A nanobody against a Liquorilactobacillus universal stress protein

A binder at this site faces a chemically mixed surface, where aromatic and aliphatic side chains lie among acids, amides and lysines. It must cover the oily parts without leaving nearby polar groups buried and unpartnered. The target is a universal stress protein from Liquorilactobacillus, possibly just one domain of it. All structures and binding effects described here are computed, and none has been measured.

Target sequence: MYKNILIGIDGSKQAKQAFEVGCNLAKVLSAKVSLLWVVNRDRSMDVSFGVGAEFYQDVADQAKEKIKPYQDAAKEKGVEVKAEVLIGNVKEVLSDTYPKEHQIDLIVIGQTGMNSIEKVVVGSHTSYVVRNSACDVLVVK

Starting nanobody: EVQLVESGGGLVQAGESLRLSCAASGSTFGISWMGWYRQPPGKQREGVAAIAYSGGTAYAESVKGRFAISKANAKNTVYLQMNSLRPEDTAVYYCKVHRGGEDYWGQGTQVTVSS

Predicted structure:
Amino acid sequence: MYKNILIGIDGSKQAKQAFEVGCNLAKVLSAKVSLLWVVNRDRSMDVSFGVGAEFYQDVADQAKEKIKPYQDAAKEKGVEVKAEVLIGNVKEVLSDTYPKEHQIDLIVIGQTGMNSIEKVVVGSHTSYVVRNSACDVLVVK
Amino acid sequence: EVQLVESGGGLVQAGESLRLSCAASGSTFGISWMGWYRQPPGKQREGVAAIAYSGGTAYAESVKGRFAISKANAKNTVYLQMNSLRPEDTAVYYCKVHRGGEDYWGQGTQVTVSS
């Protein structure tokens, strides 16, 4: 079934929930897991604050420290896992470039919208990945 | 959908301090960075400070050493500590969240610094 699962990680509660679901599924399926934290780089930050490559590398270095507990937890669950931090366009990296390069057949990500009691609006991030990914996407609520 | 609630603005005298806060509600998944912008009277909105979701910070040159941005891990709240305030810091301050190439803005809070 699924052999190569990508889990989108950041520091949010929703990413932690996605991680738990994705790892439990990978364990049952004997699938490999890629944990990916994308440091999104866009022009508004660069223009507003005059930052460049060194700033984004520093941000990525901090993310590398924060992704380690996820990697350790996956290993403790007995899941074959690798963790990466990349700088780039988060929508394109998650939906296209990373899955193509790593033969990802399932993407697991958190929901970016509100719960069903509040006004549910299709979140641009998660909605983009669902609409534009060539592989299956599991959105964890 | 991210909703932003700003607080902490007011009238102060030059040399005093204020602390602005901005609470983000809803899912924080996919947030790239949060920050503060300001619009001085008769001028265009300008960046003040930003914090990447993983923790890196950036500042406008005019506020370095006087302003500090921070965030509370469990509260989805960003703070702007503004020390040694000057009359030229008078502006409407806006909180901003950047998620997946989109910007979400707060309503703004007035900061007025009298001499």
């Amino acid at each position: 079934m699924y052999k190569n699962i990508l889990i989108g990680i950041d520091g949010s509660k929703q990413a932690k929930q996605a991680f738990e679901v994705g790892c439990n599924l990978a364990k049952v399926l004997s699938a490999k897991v890629s944990l990916l934290w994308v440091v999104n780089r866009d022009r508004s930050m660069d223009v507003s604050f005059g930052v460049g490559a060194e700033f984004y590398q520093d941000v990525a270095d901090q993310a590398k420290e924060k992704i380690k507990p996820y990697q350790d937890a996956a290993k403790e669950k007995g899941v074959e896992v690798k963790a990466e931090v990349l700088i780039g366009n988060v929508k394109e990296v998650l939906s296209d470039t990373y899955p193509k390069e790593h033969q990802i057949d399932l993407i697991v990500i958190g929901q970016t919208g509100m719960n069903s009691i509040e006004k549910v609006v299709v979140g641009s991030h998660t909605s983009y990945v669902v609409r534009n990914s060539a592989c299956d996407v599991l959105v964890v609520k | 959908e991210v909703q932003l609630v700003e607080s902490g603005g007011g009238l102060v005298q030059a040399g005093e301090s204020l602390r602005l806060s901005c609470a983000a509600s809803g899912s924080t998944f996919g947030i790239s960075w949060m920050g503060w912008y300001r619009q001085p009277p008769g001028k265009q909105r300008e960046g003040v400070a930003a914090i990447a979701y993983s923790g890196g910070t950036a500042y406008a040159e005019s506020v370095k050493g006087r302003f500090a941005i921070s965030k509370a891990n469990a509260k989805n709240t960003v703070y702007l500590q503004m020390n040694s305030l000057r009359p030229e810091d008078t502006a409407v301050y806006y909180c901003k969240v950047h998620r997946g190439g989109e910007d979400y803005w707060g309503q703004g809070t007035q900061v007025t610094v009298s001499s």

Numbering is sequential along each chain and follows no antibody scheme. Every change is made in the binder, and each variant is compared with the parent sequence, the best design up to that point.

At the start, the binder's Phe29 in CDR1 nestles among target residues including Gln14, Thr112 and His125, while its Trp33 lies against the target's Met45 and Phe49. Binder residues Ser32, Tyr37 and His98 hydrogen-bond to the target's Asn40, Ser48 and Asp42, respectively.

Changing Gly26 to Glu in CDR1 and Ala52 to Asp in CDR2 is strongly disfavored by the calculation. Gly26 has no consistent contact, Ala52 rests on the target's Val59, and the variant cannot be placed reliably. A carboxylate beside valine is plausibly costly, though either change could be responsible.

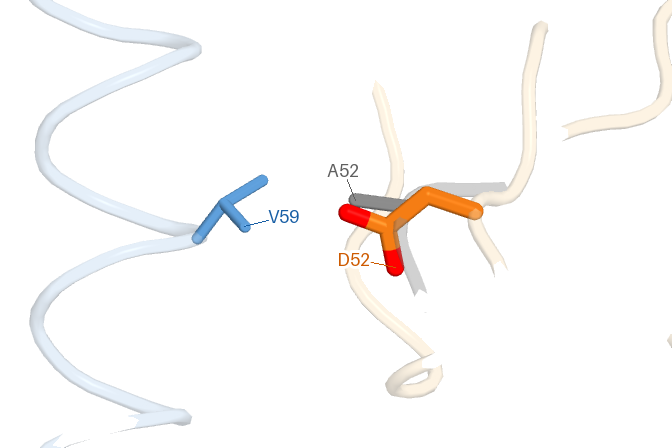
Ala52 to Asp near the target's Val59, with the old side chain gray, the new one orange and target residues blue. In every panel, a dashed line is a polar contact in that particular model; a bond that most other predictions lack is treated as absent in the text.

With Gly56 to Asn in CDR2 and Glu102 to Val in CDR3, the design ranks far worse. In the parent, Gly56 only grazes the target's Phe55, Val59 and Gln62, and Glu102 grazes its Ser124. The variant has no trustworthy binding geometry, and such faint contacts do not explain why.

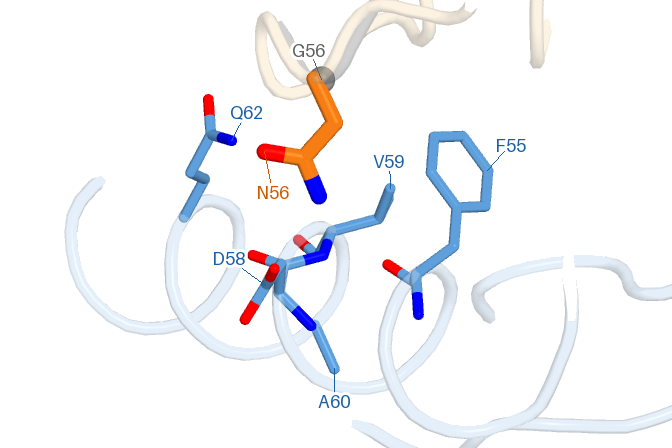
Gly56 to Asn laid onto the parent's pose, near target residues Phe55, Asp58, Val59 and Gln62.

Ser32 to Asp in CDR1, together with Glu102 to Asp, improves the modelled interface. Asp32 keeps the hydrogen bond to the target's Asn40 and fits more closely against it, despite the like charge of the target's Asp42 nearby. The shorter acid at 102 settles against the target's Gly123. Either closer fit may help, and both changes are carried forward.

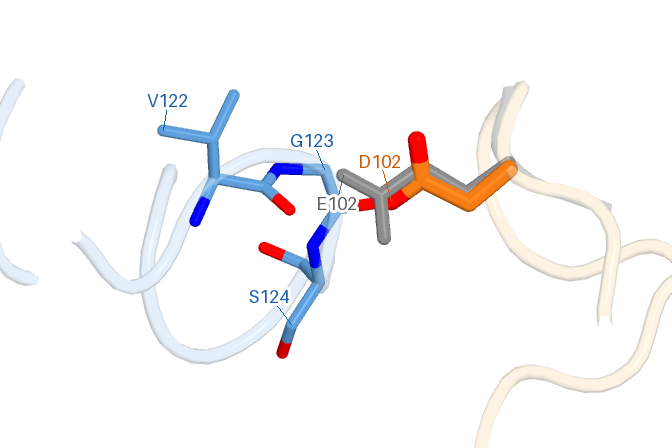
Glu102 to Asp beside the target's Val122, Gly123 and Ser124.

Ala52 to Met, made alone, is favored by the calculation and joins the parent sequence. Alanine reaches only the target's Val59, whereas methionine also reaches Met45 and Phe55. A long, flexible, nonpolar side chain probably fills this hydrophobic patch better, enough to outweigh losses such as the hydrogen bond from the binder's Ser54 to the target's Val59 backbone.

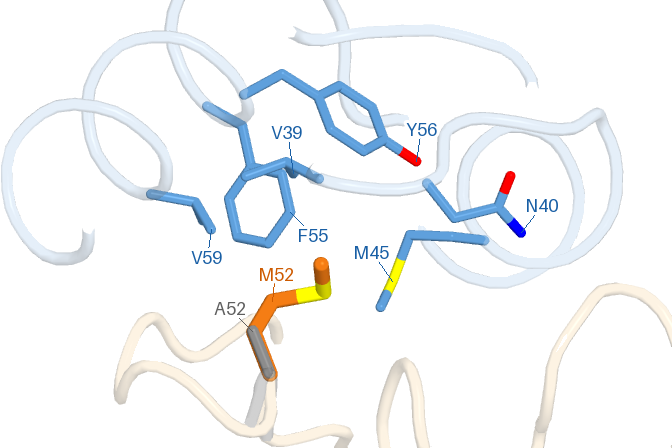
Ala52 to Met among target residues including Met45, Phe55 and Val59.

A variant with Phe29 to Gln and Met52 to Arg ranks worse. Glutamine gives up the ring's broad contact and merely brushes the target's Gln14 and Thr112. Arg52 still lies along the target's Met45 and Phe55 and bonds to its Asn40 backbone, but loses Val59. The binder moves, and reduced nonpolar contact at either position could explain the decline.

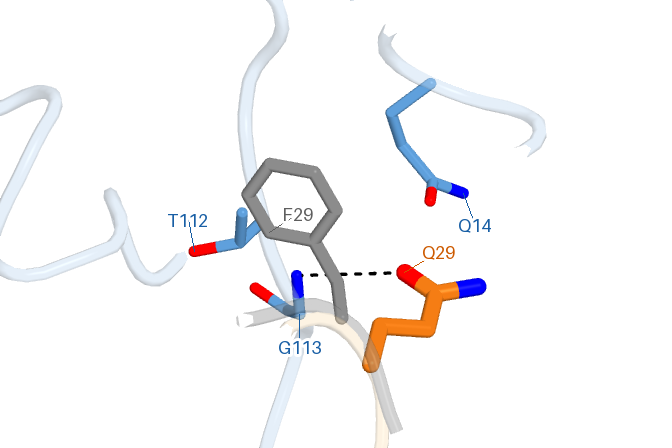
Phe29 to Gln near the target's Gln14, Thr112 and Gly113, with the old binder laid onto the new pose.

When Gly26 to Val and Trp33 to Leu in CDR1 accompany Asp102 to Gln, the modelled interface deteriorates sharply. Tryptophan spans the target's Ser44, Met45 and Phe49, but leucine retains only Met45. Positions 26 and 102 lose their faint contacts, and the binder repositions. Removing the broad indole is a likely cause, though it is not tested alone.

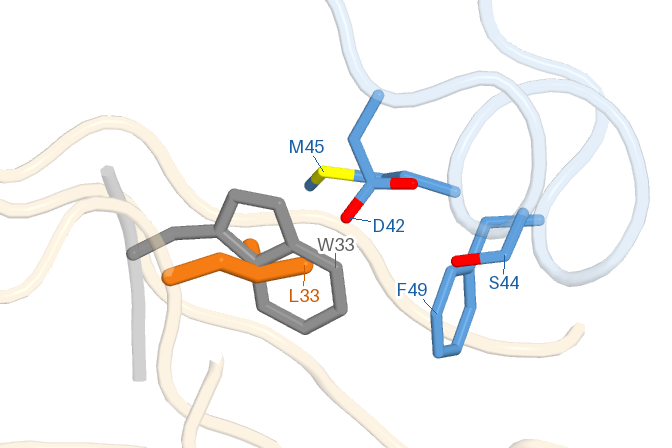
Trp33 to Leu beside the target's Asp42, Ser44, Met45 and Phe49.

Thr28 to Trp and Phe29 to Met in CDR1, with Ser54 to Lys in CDR2, are heavily disfavored by the calculation. No dependable complex emerges, so only the parent offers clues. Tryptophan adds bulk where Thr28 skims the target's Asp10, Ser12 and Gln14, and methionine replaces a well-seated ring. Lysine adds positive charge where the Ser54 backbone bonds to the target's Lys66. Any of these could hurt.

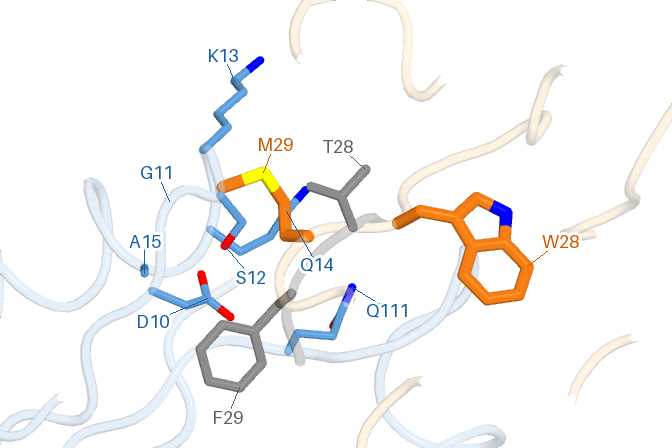
Phe29 to Met and Thr28 to Trp laid onto the parent's pose, near the target's Asp10 to Ala15 and Gln111.

Ser54 to Gly leaves the ranking essentially unchanged, and the parent stays. The hydrogen bond to the target's Lys66 uses the binder's backbone, so it survives. The serine hydroxyl appears dispensable.

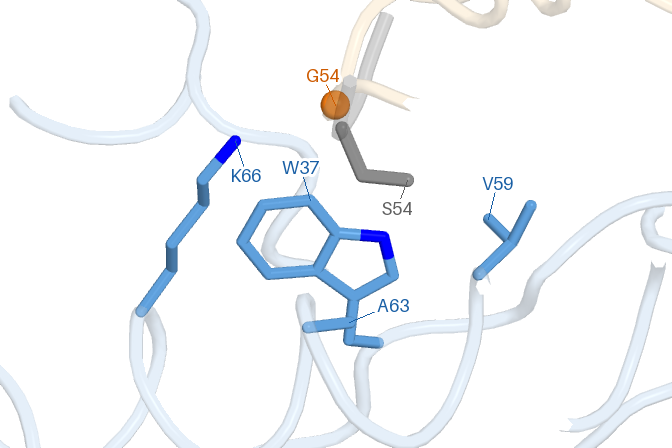
Ser54 to Gly near the target's Trp37, Val59, Ala63 and Lys66.

Gly56 to Gln with Tyr59 to Trp, both in CDR2, ranks about level with the parent and is not kept. Gln56 lies along the target's Phe55, Asp58 and Val59 and bonds to the Asp58 backbone, while position 59 still just skims the target's Phe49. Losses elsewhere, including the binder's Met52 contact with the target's Met45, may cancel the gain.

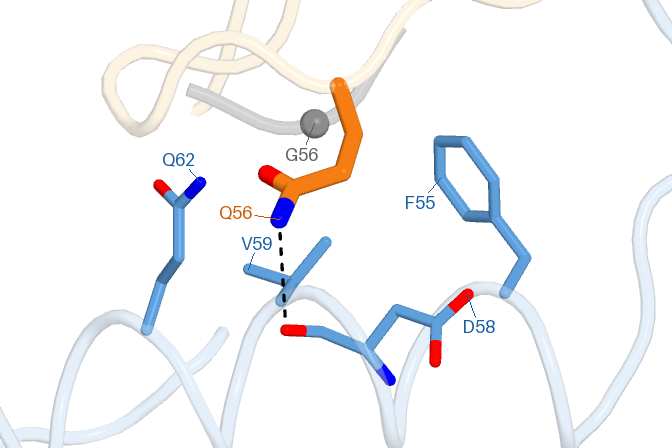
Gly56 to Gln beside the target's Phe55, Asp58, Val59 and Gln62.

Pairing Gly56 to Asn with Gly100 to Tyr in CDR3 ranks better, and both changes are retained. Asn56 meets the target's Phe55 and Val59 and hydrogen-bonds to its Gln62. Tyr100 preserves the backbone bond to the target's Lys91 and adds a ring against Val90 and His125. The binder resettles, with CDR1 giving up some contacts. Both new side chains plausibly help by covering surface that glycine cannot, and the earlier poor result with Asn56 evidently depends on context.

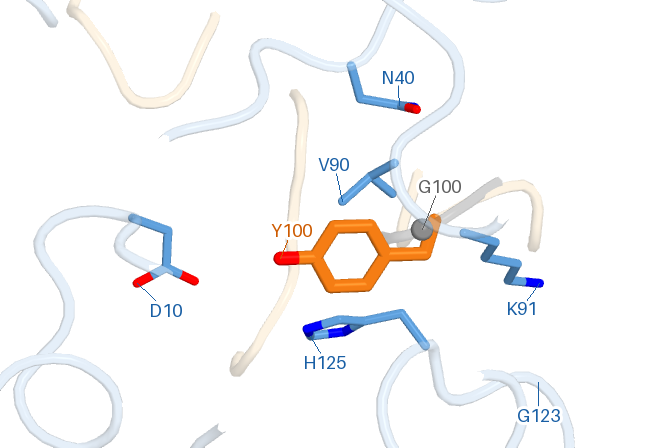
Gly100 to Tyr among target residues including Val90, Lys91 and His125.

The calculation favors Ser27 to Leu in CDR1 combined with Ser54 to Ile, making this the parent sequence. Ser27 has only slight contact around the target's Gly113, and Leu27 has none that persists. Where Ser54 now just brushes the target's Val59 and Gln62, isoleucine fits against Trp37, Gln62, Ala63 and Lys66. That nonpolar packing is the more visible explanation, although the changes are not separated.

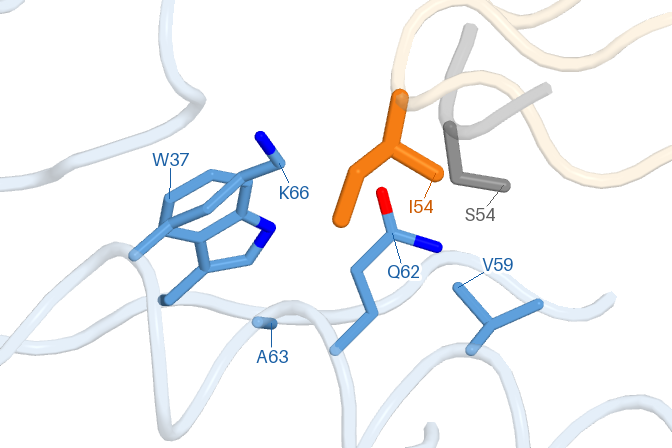
Ser54 to Ile among the target's Trp37, Val59, Gln62, Ala63 and Lys66.

Ile54 to Thr, with Arg99 to Lys and Asp102 to Leu in CDR3, makes no clear difference to the modelled interface, so the parent stands. Thr54 trades isoleucine's contacts for the target's Val59. Lys99 leans on the target's Ser124, which arginine only grazes, and Leu102 loses the hydrogen bond to the target's Gly123 backbone. Gains may offset losses, but neither Ile54 nor an acid at 102 looks indispensable.

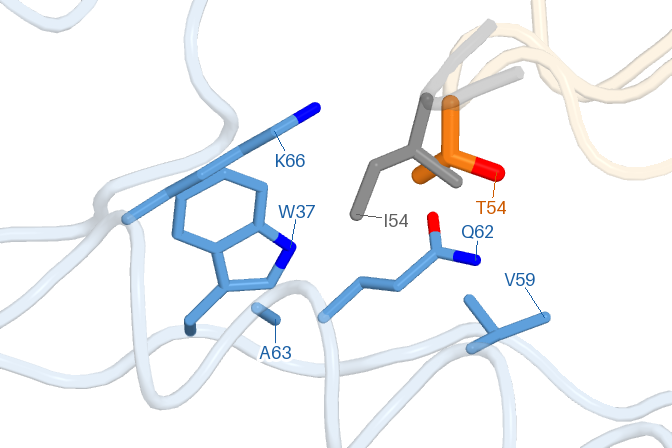
Ile54 to Thr near the target's Trp37, Val59, Gln62, Ala63 and Lys66.

With Gly30 to Tyr in CDR1, Tyr59 to Asn and Arg99 to Glu, the modelled interface improves, and all three are carried forward. Tyr30 lacks even glycine's slight contact with the target's Thr112, and position 59 remains peripheral. Glu99 bonds to the target's Ser124 through its own backbone, which says little about the charge reversal. Elsewhere, the binder's Thr28, Ile31 and Lys96 newly engage the target's Asn115, Thr112 and Ser44, respectively, so the benefit may be indirect.

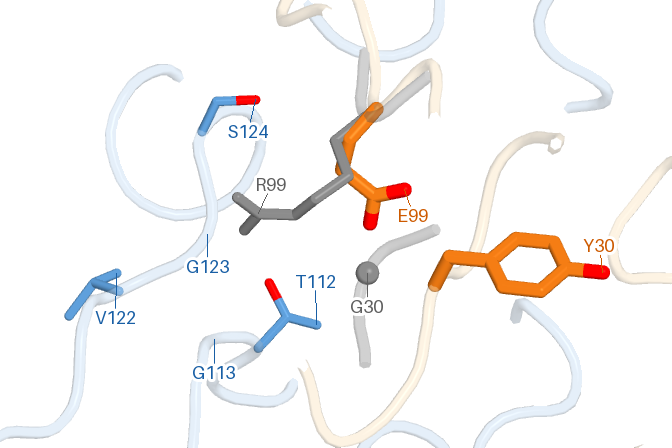
Arg99 to Glu and Gly30 to Tyr near the target's Thr112, Gly113, Val122, Gly123 and Ser124.

Asn56 to Val is neither favored nor disfavored by the calculation, and asparagine stays. Valine keeps contact with the target's Phe55 and Val59 and rests against Gln62 without hydrogen-bonding to it. That bond therefore seems replaceable by nonpolar contact.

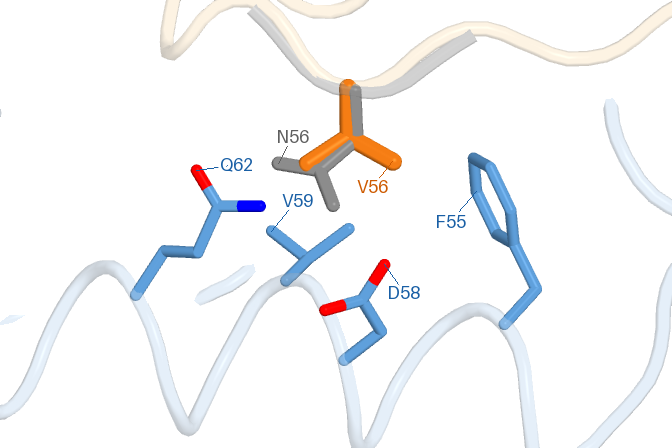
Asn56 to Val beside the target's Phe55, Asp58, Val59 and Gln62.

Asp32 to Leu plus Ala58 to Lys in CDR2 ranks far worse. Leucine removes the like-charge pairing with the target's Asp42, but also the hydrogen bond to its Asn40. Lys58 exchanges alanine's contact with the target's Phe55 for Phe49 and Val51, bringing a charge to an oily surface. The recently gained contacts of the binder's Thr28, Ile31 and Lys96 also vanish. Either change could be the cause.

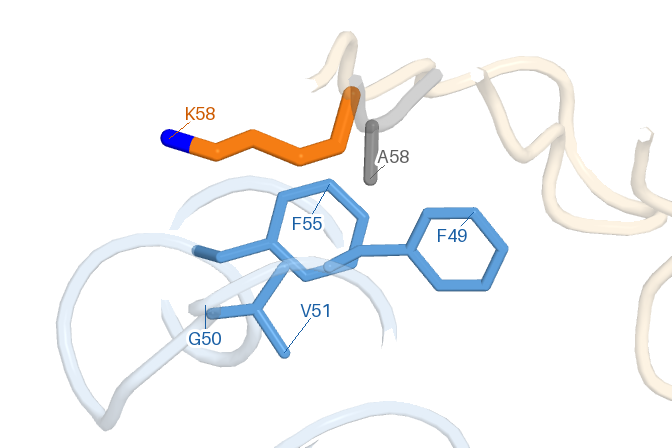
Ala58 to Lys near the target's Phe49, Gly50, Val51 and Phe55.

The best design overall carries Leu27, Tyr30, Asp32, Met52, Ile54, Asn56, Asn59, Glu99, Tyr100 and Asp102. It ranks far better than the start, and its interface is predicted with confidence.

Final nanobody: EVQLVESGGGLVQAGESLRLSCAASGLTFYIDWMGWYRQPPGKQREGVAAIMYIGNTANAESVKGRFAISKANAKNTVYLQMNSLRPEDTAVYYCKVHEYGDDYWGQGTQVTVSS

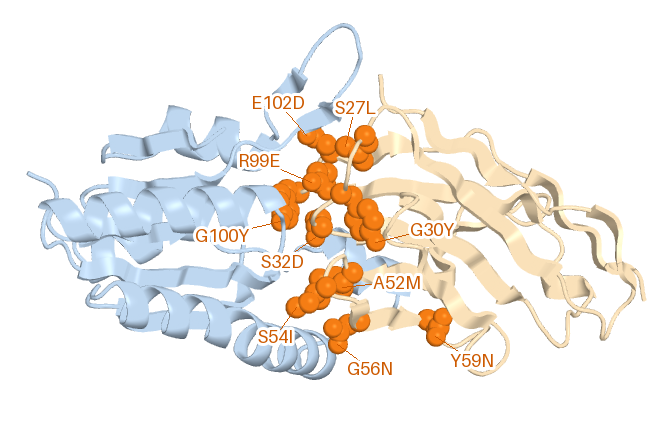
The final complex, with the target pale blue, the binder pale orange and side chains that differ from the start as orange spheres.

The predictions favor nonpolar coverage of the target's Met45, Phe49, Phe55 and Val59, using a broad aromatic at binder position 33, methionine at 52 and small residues at 50 and 58. Met52 has the cleanest support, since it improves the ranking on its own. Evidence from combined changes also favors Phe29 against the target's Gln14 and Thr112, Tyr100 against its Val90 and His125, and, less firmly, Ile54 near its Trp37. Position 56 accepts either an amide or a small branched side chain.

Around this packing, the favored design keeps polar partners, with binder residues Asp32, Tyr37, Lys96 and His98 bonding to the target's Asn40, Ser48, Ser44 and Asp42, respectively. The predictions argue against losing the rings at 29 and 33, removing the hydrogen bond at 32, placing charge at 52 or 58 or lysine at 54, and replacing Gly26. Each of these cautions comes from variants with several changes, so each remains provisional.